# Design review: a minibinder for a RelE/ParE family toxin

A phenylalanine on one of the target's helices was the landmark of this site, with several binder side chains gathered around it in the starting model. The target was a type II toxin-antitoxin system toxin of the RelE/ParE family, from Actinomycetes, possibly a single domain of it. The binder was a helical minibinder of 93 residues.

Target sequence: MRDYQTVLTAAALRSLRSVPPRVAEPLVAFIFGSLADAPRRRGKPLQRELEGRWSARRGDYRIVYRLDEDTKTMCLLKIDHRADMYRPR

Starting binder sequence: MSKSKKRSKKRSKKRIKILKKRLEEVAKELAKNQSKLKRGIQEYKKLKKSGNPAAAKKIEKKINDYYFLILILEAQQANTLRNLEEEEEKEEQ

The two are predicted to dock like this:
């Protein structure tokens, strides 16, 4: 069952535009396909100040999203390169 | 019909309405950006012919933006259509 409709925020769109085109196409296919089909199984919930958000990995990228069970919507919030996730605060 | 089935059917009808609305919005945005892409390509060809590389480069950036957005909108359209077809199958049961 394809449970979740996928939508993108402006921030997520900007994140995807910074991704090299050859990487962006398969990333979009993953987001709207496999991830949308099972976002809870394919991702992990984030904790603390990011509680309520989810993260999934594809290659060197992490997709941060939120799930709305009432509308069965996956809302993409941003896409990060893996190196940026290890930056000091 | 049981209470549980009535609630499920109401939820499904509501989701069908939401999905149809989203499909309309995506189709409008897709058509808008496809039209912009077509016009951008035509303008790029004119500027290339006239030997104006700075202006042609500006239009090329816009063309790439439209292409990228169309890629996203096409994936969203396919995702939305699949969700709608699945919900309509539930409604028929």
């Amino acid at each position: 069952m394809r449970d979740y409709q996928t939508v993108l925020t402006a921030a997520a769109l900007r994140s995807l535009r910074s991704v090299p085109p050859r990487v962006a196409e398969p990333l979009v296919a993953f987001i709207f396909g496999s991830l949308a089909d099972a976002p809870r199984r394919r991702g992990k919930p984030l904790q603390r100040e990011l509680e309520g958000r989810w993260s999934a990995r594809r290659g060197d990228y992490r997709i941060v999203y939120r799930l709305d069970e009432d509308t069965k919507t996956m809302c993409l919030l941003k896409i990060d390169h893996r190196a940026d996730m290890y930056r000091p605060r | 019909m049981s209470k549980s089935k009535k609630r499920s059917k109401k939820r499904s009808k509501k989701r069908i309405k939401i999905l149809k609305k989203r499909l309309e919005e995506v189709a409008k945005e897709l058509a808008k950006n496809q039209s912009k892409l077509k016009r951008g390509i035509q303008e790029y060809k004119k500027l290339k012919k006239s030997g104006n590389p700075a202006a042609a480069k500006k239009i090329e950036k816009k063309i790439n933006d439209y292409y990228f957005l169309i890629l996203i909108l096409e994936a969203q359209q396919a995702n939305t259509l699949r969700n709608l077809e699945e919900e309509e199958e539930k409604e028929e049961q």

All structures and changes in binding described here were computed, and none was measured in an experiment.

The binder's second helix lay across that phenylalanine, F32, and ran from target L16, R17 and E25 at one end to target D3, Y4 and T6 at the other. The first helix touched target Q5 and K72. Each variant changed one binder residue and was compared with the parent sequence, meaning the best design up to that point.

## The target's N-terminal strand and its surroundings

R22L replaced a first-helix arginine that lay against target Q5 and hydrogen bonded to it. Predicted affinity increased greatly, and the variant became the parent sequence. Leucine kept the contact without the hydrogen bond, while on the second helix N83 gained a hydrogen bond to target Q5, I72 reached target V28 and R82 met target D3. An uncharged side chain may have let the helices settle better around Q5.

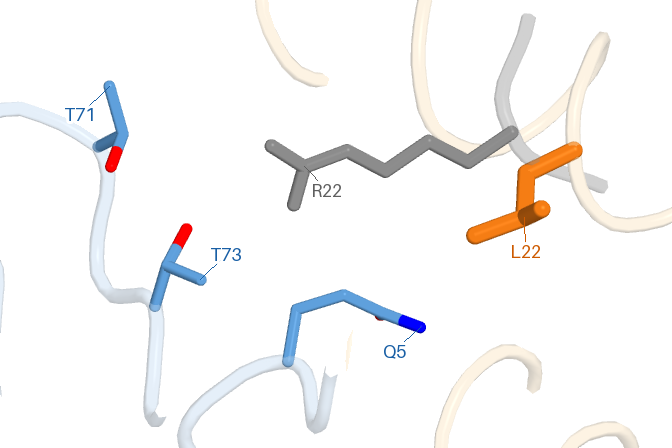
R22L beside target Q5, T71 and T73, with the old side chain in gray, the new one in orange and the target's residues in blue. Dashes in these pictures mark polar contacts in a single prediction; some don't hold up in repeat predictions, and the text doesn't count them.

R82V removed a second-helix arginine that formed a salt bridge with target D3 and a hydrogen bond to the backbone of target F32. This was computed to be strongly unfavorable, so R82 stayed. Valine made no lasting contact with the target. Being short and nonpolar, it presumably could neither span the gap nor replace the polar interactions.

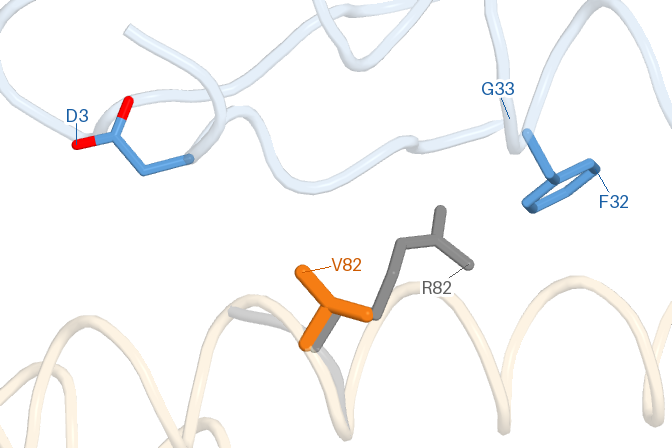
R82V with target D3, F32 and G33.

Binder Q76 rested on target F32 and hydrogen bonded to the backbone of target T6. With Q76M, predicted affinity was essentially unchanged, and glutamine was retained. Methionine still touched F32 but lacked the hydrogen bond. Binder I72 shifted from target L8 to L16, and R82 lost its interactions with target D3. Covering the aromatic ring seemed to matter more here than bonding to the strand.

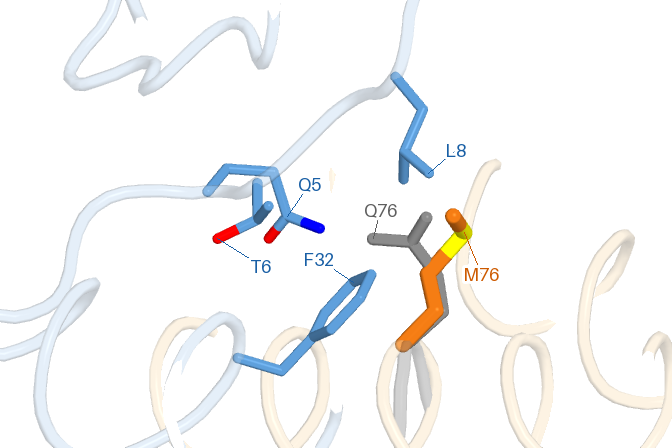
Q76M with target Q5, T6, L8 and F32.

One helical turn along, N79Q lengthened an asparagine that touched target F32 and hydrogen bonded to the backbone of target Y4 and T6. The change was computed to be favorable and was carried forward. Glutamine kept those interactions, added hydrogen bonds to the F32 backbone and the Q5 and T6 side chains, and lay against Q5 and T6 as well. The extra methylene probably let the amide bridge the target's strand and helix.

The gain came despite the loss of binder Q76's bond to target T6 and of R82's salt bridge to target D3. That suggested the arginine's more important role was its bond to the F32 backbone.

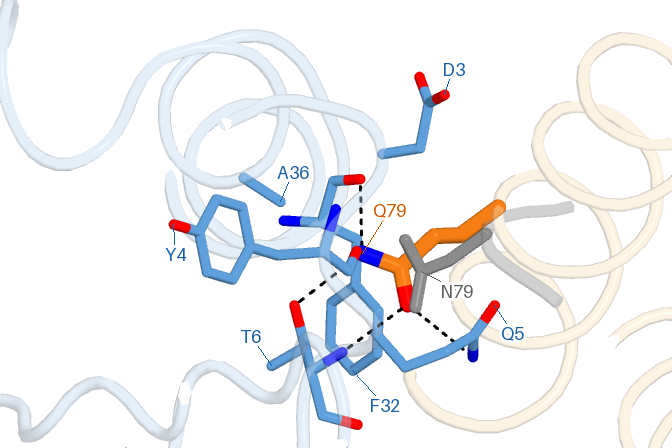
N79Q among target D3, Y4, Q5, T6, F32 and A36.

Near the binder's C-terminus, K90R exchanged a lysine that paired with target D3 but also sat near the positively charged target K72. Predicted affinity held steady, and the parent sequence kept its lysine. Arginine lost the salt bridge and lay close to another positive residue, target R2, while binder D65 lost its pairing with target R17. These peripheral ion pairs were probably worth little, as is common for charges exposed to water.

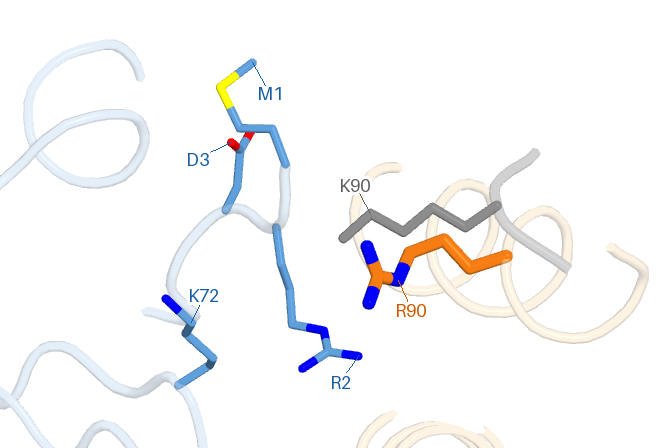
K90R with target M1, R2, D3 and K72.

## The hydrophobic patch and the binder's first helix

I72R put a charged side chain in place of a second-helix isoleucine that touched target L8 and V28. Predicted affinity decreased, and the change was dropped. Arginine contacted L8 and F32 but not V28, and binder F68 came away from target L13. Its aliphatic stem could cover part of the patch, but the length and charge of arginine likely suited these nonpolar surroundings poorly.

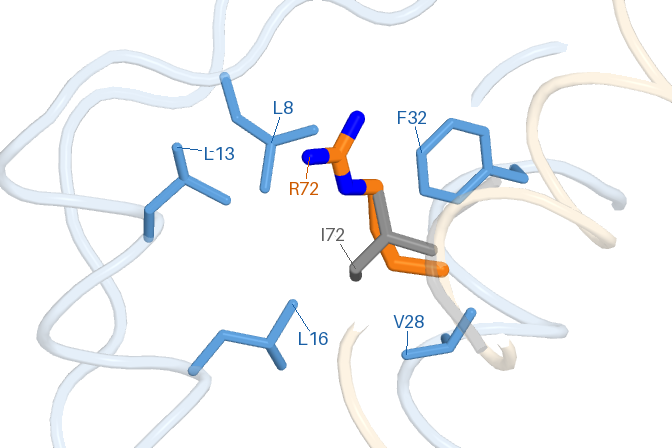
I72R with target L8, L13, L16, V28 and F32.

Binder F68 nestled against target L13, L16 and R17, and F68W enlarged its ring. The result was computed to be unfavorable, leaving phenylalanine in place. Tryptophan gave up those partners and touched target A24 instead. Binder I72 traded target V28 for L16 and F32, and Q76 regained its bond to the target T6 backbone, but these did not compensate. The indole was probably too large for the phenyl ring's niche.

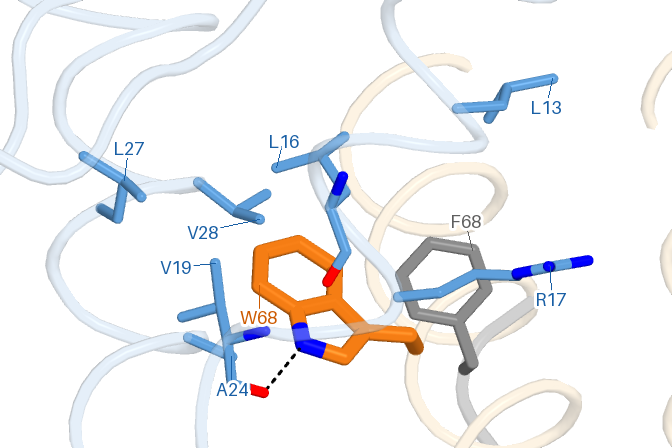
F68W with target L13, L16, R17, V19, A24, L27 and V28.

I41T altered a first-helix residue that had no persistent contact with the target. It was computed to be neutral and was not adopted. Threonine made no such contact either, consistent with a position outside the interface.

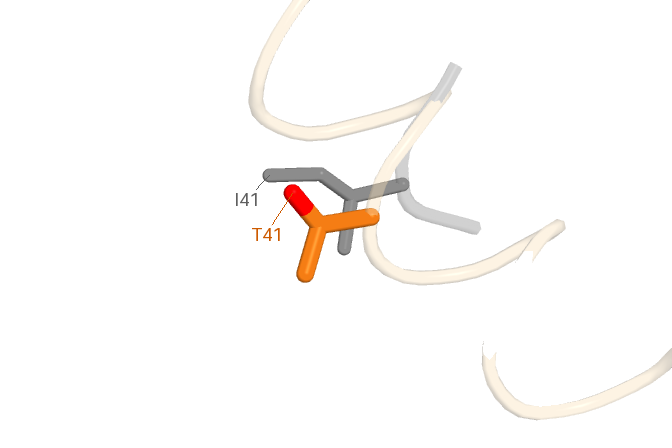
I41T, with no target residue near enough to be drawn.

L19I swapped a first-helix leucine that leaned on target Q5 for its isomer. Predicted affinity decreased, so the leucine remained. Isoleucine had no consistent contact with the target, and binder F68 again lost target L13. Branching closer to the backbone may have reduced the side chain's reach or disturbed the seating of the helix.

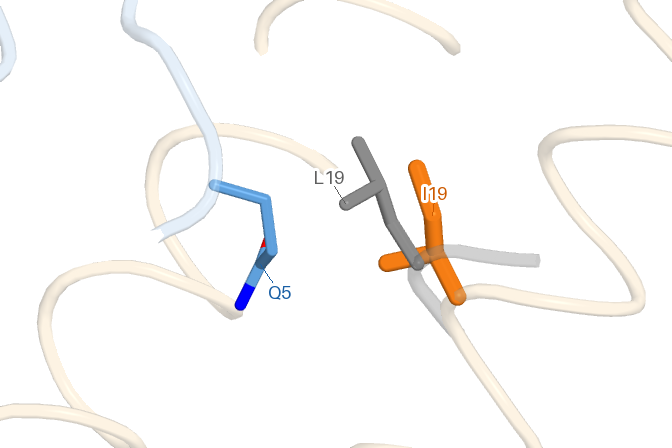
L19I with target Q5.

## The acidic rim and the helical face

On the second helix, E86V replaced a glutamate that lay against target D3, placing like charges together. Predicted affinity increased, and the valine joined the parent sequence. It only grazed D3, so relief of repulsion was a likelier explanation than new packing. Neighboring binder E87 also gained a salt bridge with target K72, while Y67 lost its hydrogen bond to target E25.

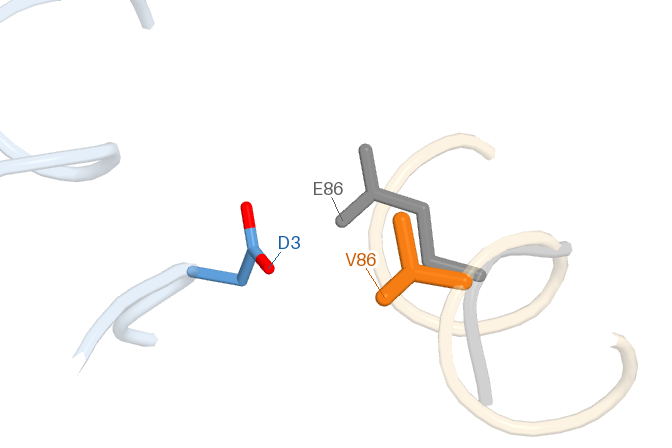
E86V with target D3.

In this parent sequence, binder I72 touched target L8, V28 and F32. I72M, which offered a longer, unbranched nonpolar chain, was computed to be unfavorable and was set aside. Methionine kept those partners and added target L16 and I31. Binder R15 and I18 also reached target T71, and N64 reached target P21, but F68 lost target L13 and R17. Both methionine and arginine at position 72 thus loosened F68's contacts, suggesting that compact isoleucine left its neighbor the room it needed.

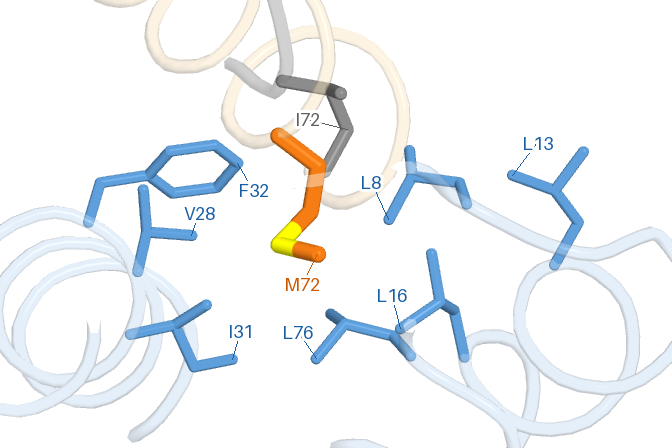
I72M with target L8, L13, L16, V28, I31, F32 and L76.

Binder N83 touched target D3 and hydrogen bonded to target Q5 and the Y4 backbone. When N83W placed a large aromatic ring there, predicted affinity decreased sharply, and asparagine was kept. Tryptophan lay against D3 and Q5 without either hydrogen bond. Binder R15 also left target K72, and I72 left target L8. The ring probably stripped polar groups of their partner and pushed the helices out of position.

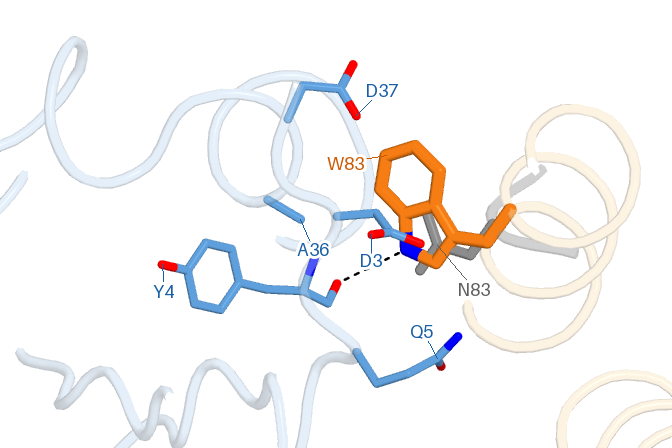
N83W with target D3, Y4, Q5, A36 and D37.

L69M changed a second-helix leucine with no regular partner on the target. The computed effect was negligible, and the parent sequence stood. Methionine merely brushed target R17, apparently too marginal a contact to matter.

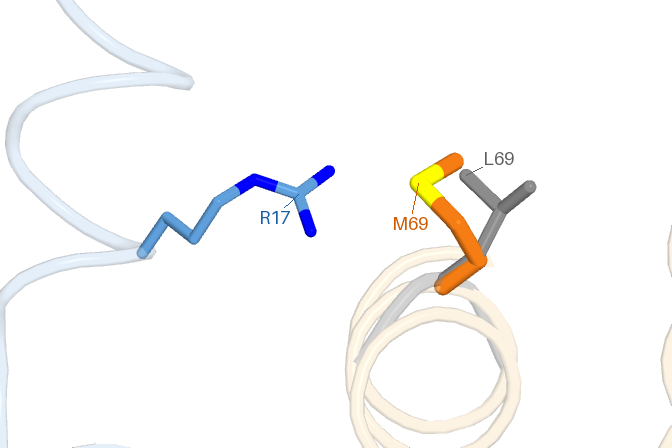
L69M with target R17.

F68W was tried again, now with V86 present and binder F68 still against target L13, L16 and R17. Once more predicted affinity decreased, and the change was discarded. Tryptophan touched R17 and A24 but neither leucine. Binder D65 gained contact with target R17, and I72 moved from target V28 to L16. The repeated loss of L13 and L16 supported the idea that the larger ring did not fit.

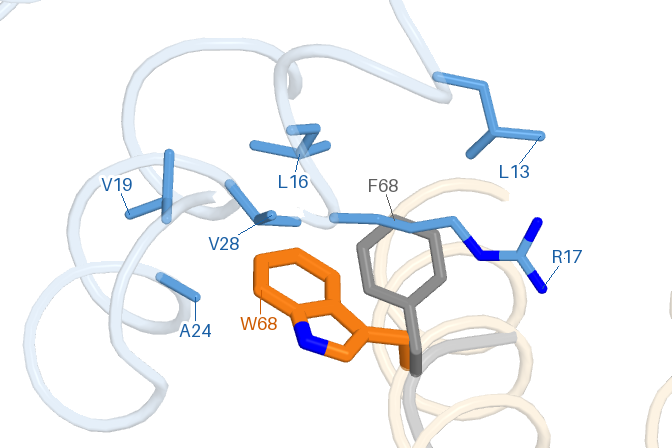
F68W with target L13, L16, R17, V19, A24 and V28.

## Around the strand's glutamine

L22Y introduced an aromatic side chain where the binder's leucine rested on target Q5. Predicted affinity stayed about level, so leucine was retained. Tyrosine made only glancing contact with Q5. Binder Q79 lost its hydrogen bond to that residue, while N83 gained one to the target D3 backbone. Since both uncharged residues served, the earlier gain at position 22 may have come mainly from removing arginine.

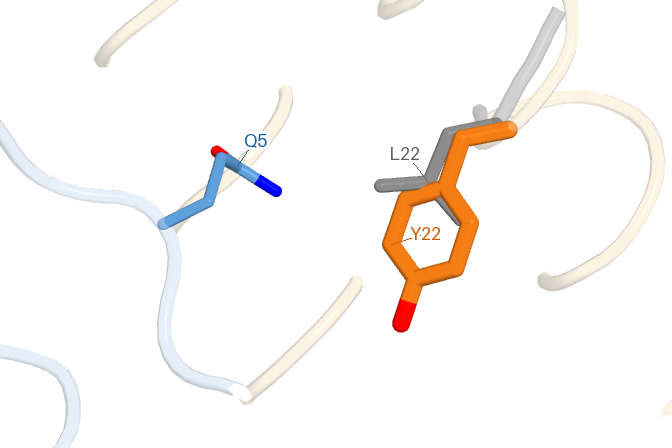
L22Y with target Q5.

N83R substituted a long, charged hydrogen-bond donor for the asparagine that touched target D3 and bonded to target Q5 and the Y4 backbone. It was computed to be unfavorable and was not kept. Arginine lay along D3, Y4 and Q5 and still bonded to Q5, but its backbone bond went to D3 instead of Y4. Binder R15 lost its own bond to the D3 backbone, and E87 lost its salt bridge with target K72. Both replacements at position 83 gave up the Y4 bond, which suggested that the small amide had the geometry this spot needed.

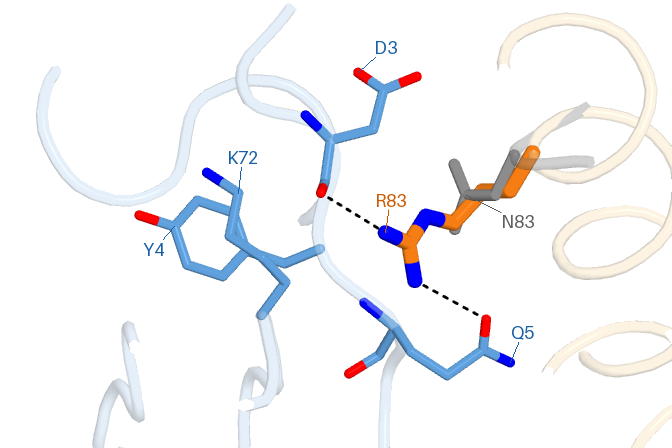
N83R with target D3, Y4, Q5 and K72.

## What the target wants from a binder

The best design combined R22L, N79Q and E86V. Its predicted affinity was greatly increased over the start, and its interface was modelled with confidence.

Final binder sequence: MSKSKKRSKKRSKKRIKILKKLLEEVAKELAKNQSKLKRGIQEYKKLKKSGNPAAAKKIEKKINDYYFLILILEAQQAQTLRNLEVEEEKEEQ

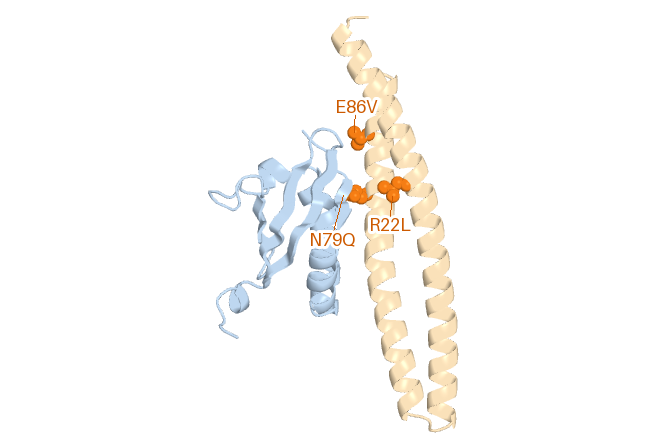
The whole final complex, with the target in pale blue, the binder in pale orange and the side chains that differ from the start as orange spheres.

The predictions favored a helix with closely fitted nonpolar side chains on the target's hydrophobic patch. Binder F68 covered target L13, L16 and R17, and I72 covered target L8, V28 and F32. Binder L71, A75 and Q76 completed this surface, with methionine tolerated at position 76.

Along the target's N-terminal strand, they favored amides of matched length: glutamine at binder position 79, linking target Y4, Q5 and T6 to F32, and asparagine at 83, bonding to target Y4 and Q5. They also favored arginine at 82, reaching the target F32 backbone, leucine at 19, and uncharged residues at 22 and 86, facing target Q5 and D3.

The predictions argued against larger or longer side chains at binder positions 68, 72 and 83, even when these touched more of the target. They also disfavored valine at 82, isoleucine at 19, arginine at 22 and a negative charge at 86 beside target D3. The changes tried at positions 41, 69 and 90 made little computed difference.